# Substitutions in a nanobody against an Rrf2 family regulator

The target is an Rrf2 family transcriptional regulator from a Chloroflexota bacterium, possibly one domain of it.

Target sequence: MRMSSQVEYGLRAMLDIALNGSEGPVQAGDIHRRQGIDEHFISQILLMLRRAGLIESLRGRQGGHRLARPASLITVLEIIEALEGSDEARDRTGRGNIIEVAVVRDAWNEARDRVRCCFRDVTLADLCERRNALSTSSYMI

Starting nanobody: QVQLQESGGGLVQAGGSLRLSCAASGSSVSGATITWYRQAPGKQREWVATMYDDGRIKYASSVEGRFTLSRDNAKNTVYLQMNSLKPEDTAVYYCNLLKRGSFYWGQGTQVTVSS

In silico complex, binder last:
């Protein structure tokens, strides 16, 4: 199972905002420079995160983006859900009465749902801690 | 089509109580993350409380002990019980529903607390 570019970049954008937001709202251009994510793509991701209620966007010279809640109260699952499209196309071909199709799809969906549940207890603050620990650990290697 | 409707706002004196409702149609509140935000005139939107998809509830420190979230699945509605209201609680209150592949906002309900 592979994380989409949209989910990865959204997680990286949220992490960047959490780490760099102490001095004010974080601008999309700064996320682009720090994370190397294309500016047009980052703008689309930030719009999705704002519509999901995970960030607030402020206009003007002092504007930018900030978390809508403390990082300790934003789960990774919420970020993934905000960025994933609907996954309701389980029977696109009208072959829903083929037993082997149902069995294979049910097994796949069950495994995917278990992976999603793993992220329910992981917070954005946990990712911040992991990032900071890696900075320290790279010194020790 | 998913719609959220907030209701139950109004004018109340300090120390009073209100119960806000967020009624959903077209999607179930069960298994969803429901968040209340508020915004006073000229201020940034402020997080109030969240009920997560697994039923855990968290409150902003400014409202903890005074506000209570609950859910009625039969009515497909989330409630925000607001007790011991203060003038600082004056704002438009919004609910947000986040469920896999879907997110929605209500239009808001005004709460005004007079001193």
């Amino acid at each position: 199972m592979r994380m989409s570019s949209q989910v990865e970049y959204g997680l990286r954008a949220m992490l960047d905002i959490a780490l760099n937001g102490s001095e004010g709202p974080v601008q999309a251009g700064d996320i682009h420079r720090r994370q190397g994510i294309d500016e047009h793509f980052i703008s689309q991701i930030l719009l999705m995160l704002r519509r999901a209620g995970l960030i607030e966007s402020l206009r003007g010279r002092q504007g930018g983006h900030r978390l809508a809640r403390p990082a300790s109260l934003i789960t990774v699952l919420e970020i993934i859900e905000a960025l994933e499209g609907s996954d309701e196309a389980r029977d696109r071909t009208g072959r829903g009465n083929i037993i082997e199709v149902a069995v294979v799809r049910d097994a796949w969906n069950e495994a995917r749902d278990r992976v999603r549940c793993c992220f329910r207890d992981v917070t954005l603050a946990d990712l911040c801690e992991r990032r900071n620990a890696l900075s320290t650990s790279s010194y020790m290697i | 089509q998913v719609q959220l409707q907030e209701s139950g706002g109004g004018l109340v004196q300090a120390g009073g109580s209100l119960r806000l409702s967020c009624a959903a149609s077209g999607s179930s509140v069960s298994g969803a993350t429901i968040t209340w935000y508020r915004q006073a005139p000229g201020k940034q939107r402020e997080w109030v409380a969240t009920m997560y998809d697994d039923g855990r509830i968290k409150y902003a420190s400014s409202v903890e002990g005074r506000f209570t979230l609950s859910r009625d699945n039969a009515k497909n509605t989330v409630y925000l019980q607001m007790n011991s209201l203060k003038p600082e609680d004056t704002a438009v209150y919004y609910c947000n529903l986040l469920k896999r592949g879907s997110f929605y906002w209500g239009q808001g309900t005004q709460v005004t607390v007079s001193s």

Residues are numbered sequentially along each chain, not by an antibody scheme. All structures and binding outcomes here are computed predictions, and none is measured.

The site includes the target's Arg50 to Gly53 segment, a loop carrying Arg69, an acidic helix face with Glu78 and Glu81, and a helix bearing Arg112, Arg116 and Arg120. From the nanobody's framework, Tyr37 and Trp105 hydrogen-bond to target backbone, while Trp47 rests on Arg69, Pro70 and Leu73. Its three binding loops, CDR1 to CDR3, also make contact.

Each mutant is made from, and compared with, the reference, meaning the best design so far.

## 1. Ile34 to Met, Phe103 to Tyr

Changing Ile34 to Met in CDR1 and Phe103 to Tyr in CDR3 reduces predicted binding. In the reference, Ile34 has no steady target contact, and Phe103 lies against the target's Arg51 and Ala52. The mutant cannot be placed reliably, so neither the flexible methionine nor the added hydroxyl can be singled out. The starting design remains the reference.

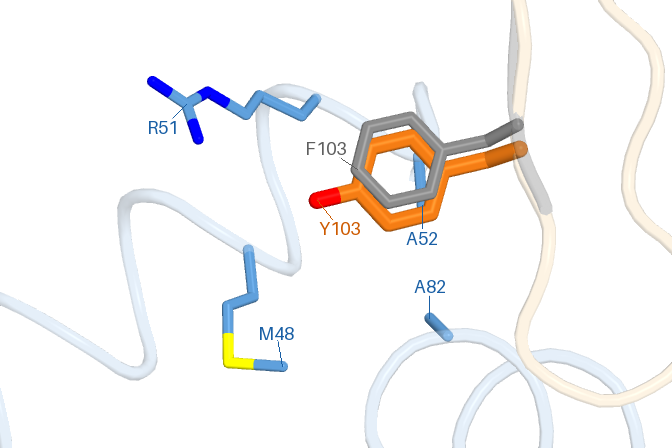
Phe103 to Tyr near target Met48, Arg51, Ala52 and Ala82, with the old side chain gray, the new one orange and target residues blue. The close-ups each come from a single predicted structure, whose polar contacts are dashed; only those that persist from model to model count as bonds in the text.

## 2. Asn96 to Trp, Arg100 to Ser, Phe103 to Gln

Three CDR3 substitutions, Asn96 to Trp, Arg100 to Ser and Phe103 to Gln, are together strongly disfavored by the calculation. Asn96 originally grazes target residues 51 to 53, Arg100 forms a salt bridge with the target's Asp87, and Phe103 covers Arg51 and Ala52. No dependable bound structure emerges. Crowding by tryptophan, a missing charge pair and lost nonpolar packing are all possible causes.

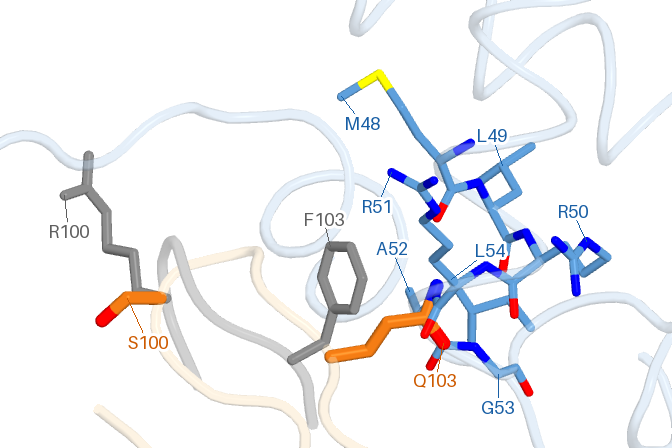
Arg100 to Ser and Phe103 to Gln, laid onto the reference pose, with target Met48 through Leu54.

## 3. Thr35 to Asn, Ser102 to Gly

With Thr35 to Asn in CDR1 and Ser102 to Gly in CDR3, predicted binding is improved, and this mutant becomes the reference. Thr35 only brushes the target's Arg69, whereas the asparagine hydrogen-bonds to it. Ser102 has no stable contact, and Gly102 comes just within reach of the target's Glu81 and Gly85. The new bond may help, as may glycine's freedom to adopt unusual backbone angles, but their effects are not separated.

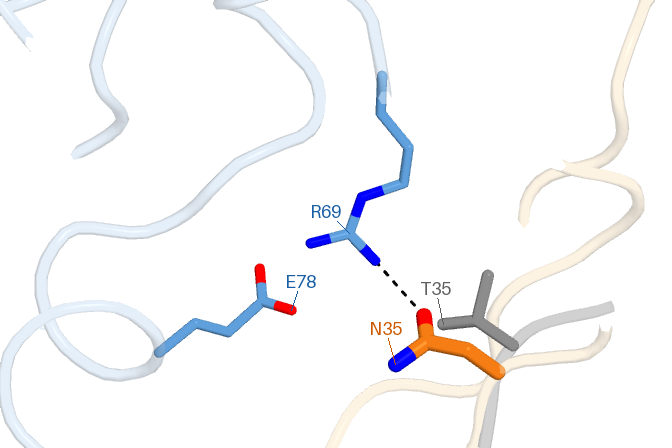
Thr35 to Asn, with target Arg69 and Glu78.

## 4. Asp53 to Glu

Lengthening Asp53 to Glu in CDR2 reduces predicted binding, so aspartate stays. Both acids form a salt bridge with the target's Arg120, and glutamate also reaches Leu77. The contacts do not explain the loss, a reminder that touching more of the target need not help.

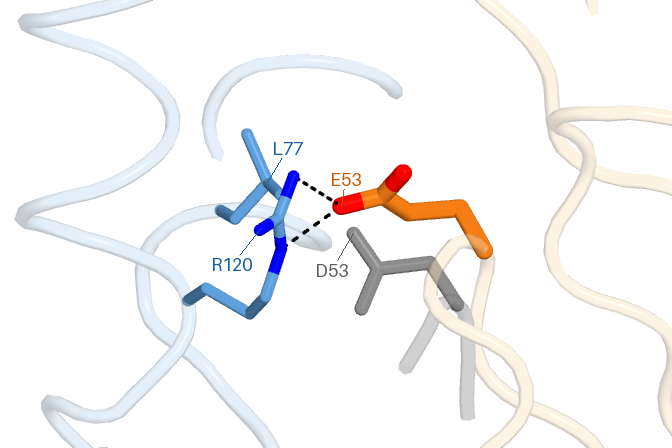
Asp53 to Glu, with target Leu77 and Arg120.

## 5. Asn35 to Tyr, Thr50 to Leu, Phe103 to Val

The combination of Asn35 to Tyr, Thr50 to Leu in CDR2 and Phe103 to Val is favored by the calculation, and all three are carried forward. Tyr35 gives up the hydrogen bond to the target's Arg69, but lies against Arg69 and Glu78 and hydrogen-bonds to the latter. Leu50 packs against Arg69, which threonine hardly reaches; arginine's hydrocarbon stem can be a good partner for a nonpolar group.

Val103 keeps contact with the target's Ala52 but not Arg51, and the nanobody's Trp105 loses its packing against Gly53. The net gain belongs to the set as a whole.

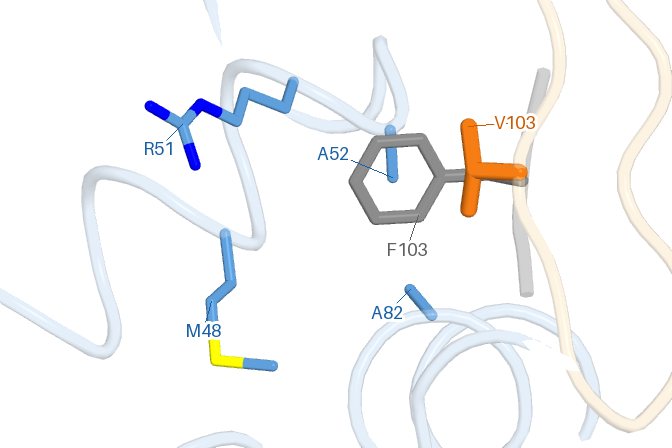
Phe103 to Val, with target Met48, Arg51, Ala52 and Ala82.

## 6. Tyr35 to Phe

Changing Tyr35 to Phe greatly reduces predicted binding, and the reference stands. Only a hydroxyl is removed, the group that hydrogen-bonds to the target's Glu78, yet the complex is no longer modelled with confidence. A plausible reading is that a large ring between the charged Arg69 and Glu78 is tolerated only if it offers a polar partner.

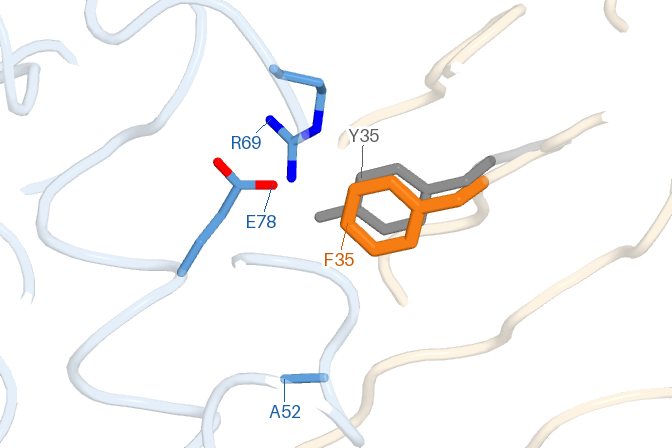
Tyr35 to Phe, with target Ala52, Arg69 and Glu78.

## 7. Tyr35 to Thr

Returning Tyr35 to Thr, the starting residue, improves predicted binding and gives a new reference. Threonine makes no bond to the target's Glu78 and only skims Arg69. Nearby, the nanobody's Thr33 gains packing against Glu78, while its Tyr37 loses a hydrogen bond to Arg69.

The Tyr35 hydrogen bond is therefore dispensable once the ring is gone, and perhaps it only offsets the cost of that bulk. This also suggests that the gain in mutant 5 comes from Leu50, Val103 or both.

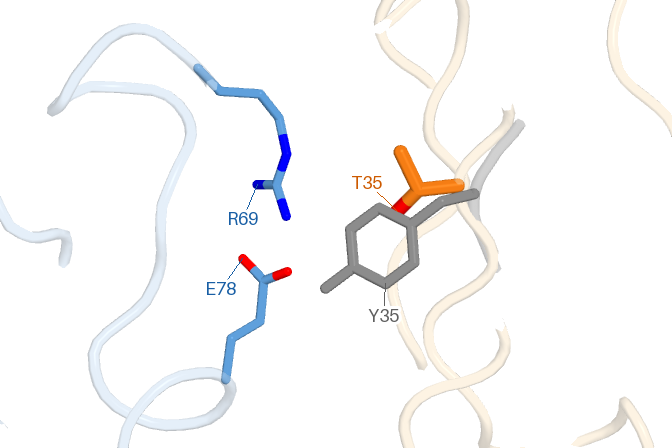
Tyr35 to Thr, with target Arg69 and Glu78.

## 8. Asn96 to Tyr

Asn96 to Tyr, at the base of CDR3, is strongly disfavored and is not kept. Asparagine lightly touches the target's Arg51 and Ala52. Tyrosine presses against Ala52 and hydrogen-bonds to its backbone, but the nanobody's Leu98 loses contact with Ala82. The ring may wedge the surfaces apart, which would also fit the result for the mutant containing Trp96.

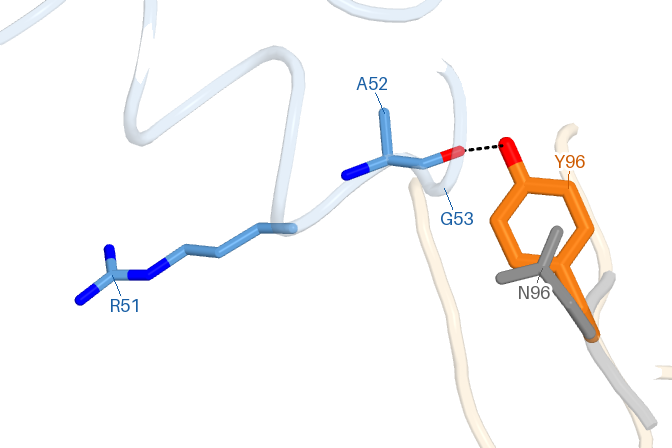
Asn96 to Tyr, with target Arg51, Ala52 and Gly53.

## 9. Ile34 to Val

Trimming Ile34 to Val leaves predicted binding essentially unchanged. Neither side chain makes lasting contact with the target, so removing one carbon probably matters little to the interface. The reference keeps Ile34.

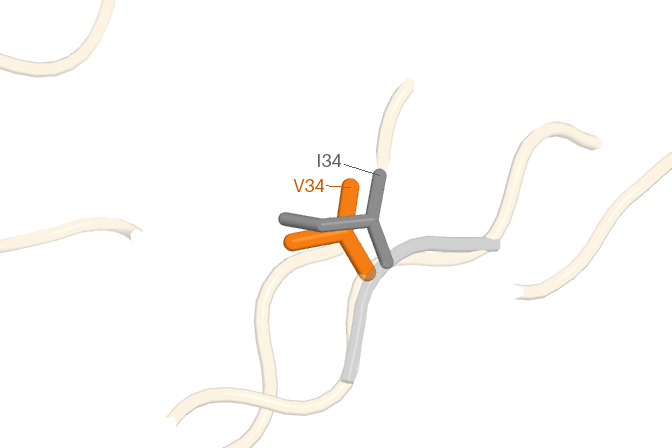
Ile34 to Val, with no target residue close enough to be drawn.

## 10. Val103 to Gly

Changing Val103 to Gly improves predicted binding, and the mutant takes over as reference. In the preceding reference, valine sits against the target's Arg51 and Ala52, which glycine scarcely touches.

Other contacts shift. The nanobody's Asn96 gains a hydrogen bond to the backbone of Arg51, its Tyr37 gains packing against Ala68, and its Arg45 trades a salt bridge with Glu56 for a backbone hydrogen bond. Its Thr33 loses contact with Glu78. Removing the side chain may let the neighboring surfaces settle closer together.

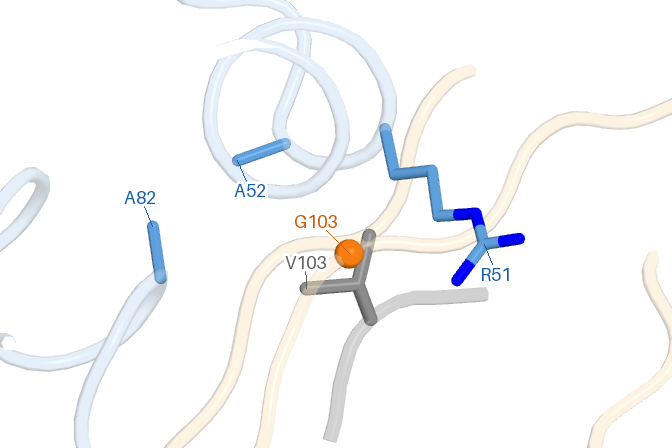
Val103 to Gly, with target Arg51, Ala52 and Ala82.

## 11. Arg56 to Lys, Asn96 to Asp, Arg100 to Ile

When Arg56 to Lys in CDR2 joins Asn96 to Asp and Arg100 to Ile, predicted binding is sharply reduced. In the reference, Arg56 makes only glancing contact with the target's Arg120, Asn96 bonds to the Arg51 backbone, and Arg100 forms salt bridges with Glu84 and Asp87.

The mutant has no trustworthy pose, so any explanation rests on chemistry. Aspartate lacks asparagine's hydrogen-bond donor and isoleucine cannot pair with acids; either loss could matter. None of the three is kept.

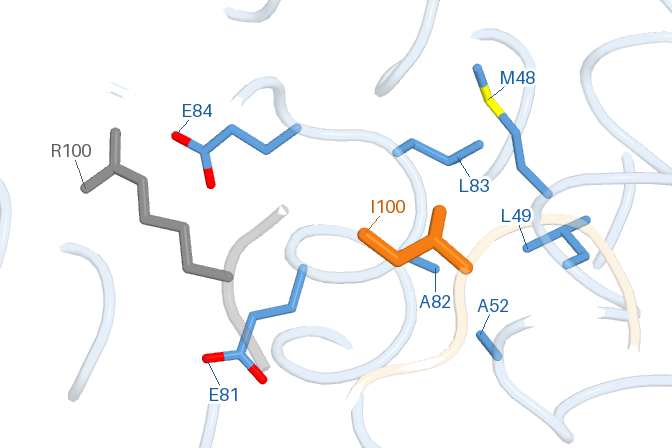
Arg100 to Ile, laid onto the reference pose, with target residues including Glu81, Ala82, Leu83 and Glu84.

## 12. Thr35 to Val

For Thr35 to Val, predicted binding is about the same, and threonine stays. Valine swaps a hydroxyl for a methyl and packs more fully against the target's Arg69, while the nanobody's Asp54 gains a salt bridge with Arg120. A compact side chain at position 35 appears to serve whether polar or not.

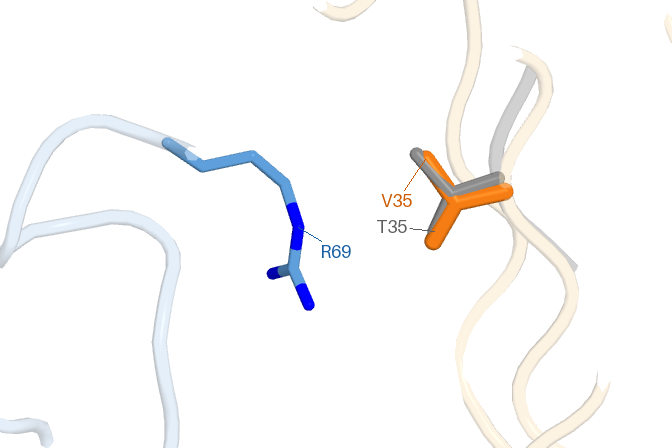
Thr35 to Val, with target Arg69.

## 13. Leu50 to Gln, Tyr52 to Arg, Leu98 to Ile

Leu50 to Gln and Tyr52 to Arg in CDR2, with Leu98 to Ile in CDR3, are disfavored as a set. Gln50 exchanges packing against the target's Arg69 for a hydrogen bond to the Leu73 backbone. Tyr52 normally bonds to that backbone and rests on Thr75 and Glu78, whereas Arg52 turns to the Arg120 backbone and pairs with Asp121.

Leu98 spans the target's Ala52, Glu78, Glu81 and Ala82, but Ile98 meets Leu54 and Glu78. The nanobody's Arg45 and Asn96 also lose hydrogen bonds. The new polar contacts seem not to repay the disturbed fit, though no single substitution can be blamed.

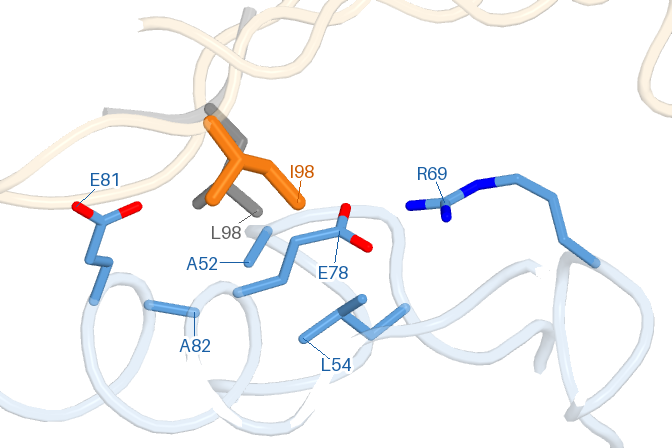
Leu98 to Ile, with target Ala52, Leu54, Arg69, Glu78, Glu81 and Ala82.

## 14. Asp53 to Thr

Asp53 to Thr is roughly neutral in the calculation and is not adopted. Threonine gives up the salt bridge with the target's Arg120, but also removes a negative charge from beside Glu81. Meanwhile the nanobody's Arg56 pairs with Asp121, and its Thr33 regains contact with Glu78. These gains and losses may cancel.

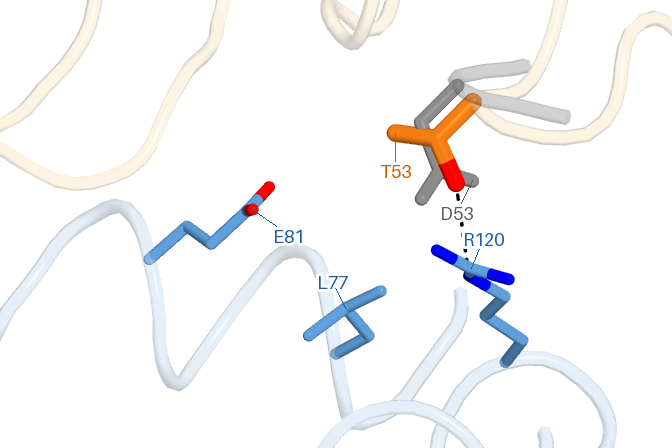
Asp53 to Thr, with target Leu77, Glu81 and Arg120.

## 15. Asp54 to Trp, Gly103 to Met

Pairing Asp54 to Trp in CDR2 with Gly103 to Met reduces predicted binding by a wide margin. In the reference, Asp54 lies against the target's Arg120, and Gly103 just meets Arg51 and Ala52. The mutant's placement is uncertain. Renewed bulk at 103 could undo the benefit of glycine, but the large indole at 54 could equally be responsible.

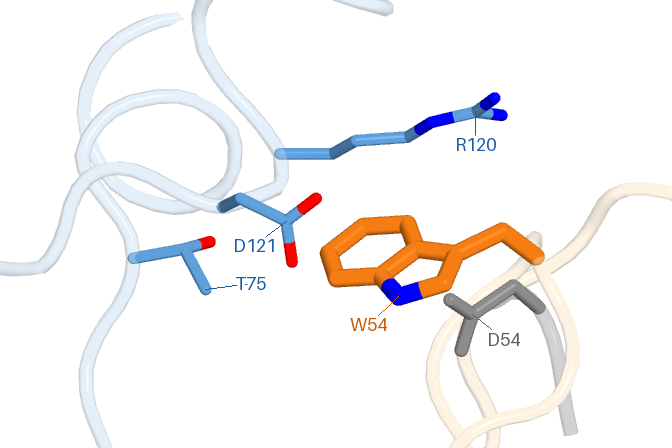
Asp54 to Trp, with target Thr75, Arg120 and Asp121.

## 16. Lys99 to Ser

With Lys99 to Ser in CDR3, predicted binding is effectively unchanged, and lysine is retained. Both residues only graze the target's Glu81, but their neighbors rearrange. Arg100 swaps its salt bridge with the target's Asp87 for one with Asp113, and Gly101 and Gly102 lose their backbone hydrogen bonds to Glu81. The loop may have more than one comparable arrangement.

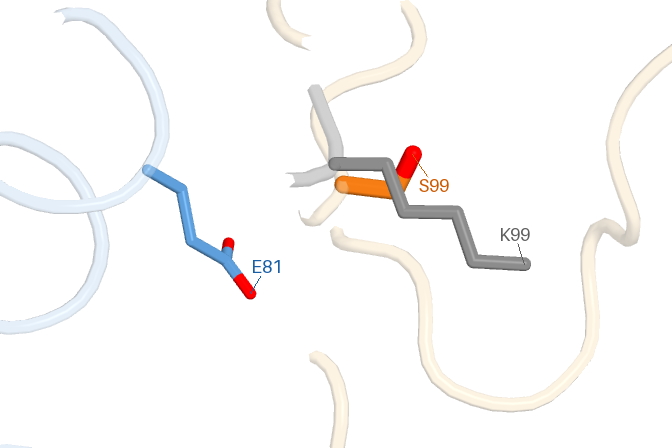
Lys99 to Ser, with target Glu81.

## The final design

Mutant 10 is the best design overall, with a confidently modelled interface and predicted binding greatly improved over the start. Its net substitutions are Thr50 to Leu, Ser102 to Gly and Phe103 to Gly.

Final nanobody: QVQLQESGGGLVQAGGSLRLSCAASGSSVSGATITWYRQAPGKQREWVALMYDDGRIKYASSVEGRFTLSRDNAKNTVYLQMNSLKPEDTAVYYCNLLKRGGGYWGQGTQVTVSS

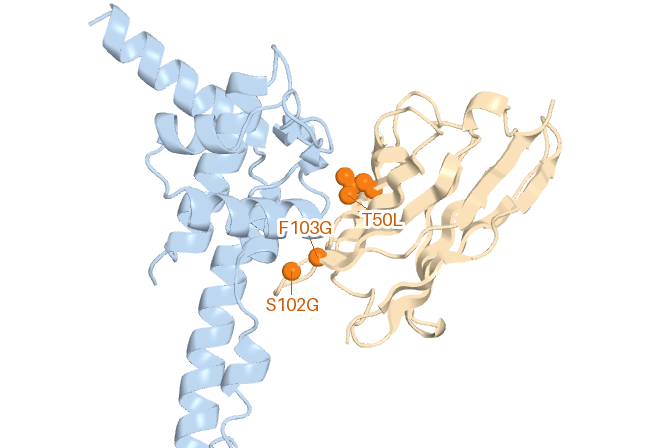
The final complex, with the target pale blue, the nanobody pale orange and the side chains that differ from the start as orange spheres.

## What this target wants from a binder

The predictions favor a broad interface shared between framework and loops. The nanobody's Tyr37 and Trp105 hydrogen-bond to the target backbone at Arg50, Arg51 and Gly53, and its Trp47 covers the Arg69 loop, although these aromatic residues are never substituted.

In the loops, the favored design places nonpolar Leu50 against the target's Arg69, aromatic Tyr52 over Thr75 and Glu78, and Leu98 between Ala52 and the acidic helix. Positively charged Arg100 reaches Glu84 and Asp87. The evidence for these four comes only from combined substitutions.

Elsewhere the calculation favors small residues on the nanobody: threonine or valine at 35, asparagine at 96 to bond with target backbone, and glycine at 103. Gly101 and Gly102 meet the target's Glu81 backbone to backbone. Valine at 34, threonine at 53 and serine at 99 are tolerated without gain.

The clearest things to avoid are aromatic rings at 96 and at 35, especially Phe35, and the longer glutamate at 53. Bulk at 103 is probably unwelcome too. On this surface, the predictions often favor a compact residue that leaves room for its neighbors over a larger one that adds contacts of its own.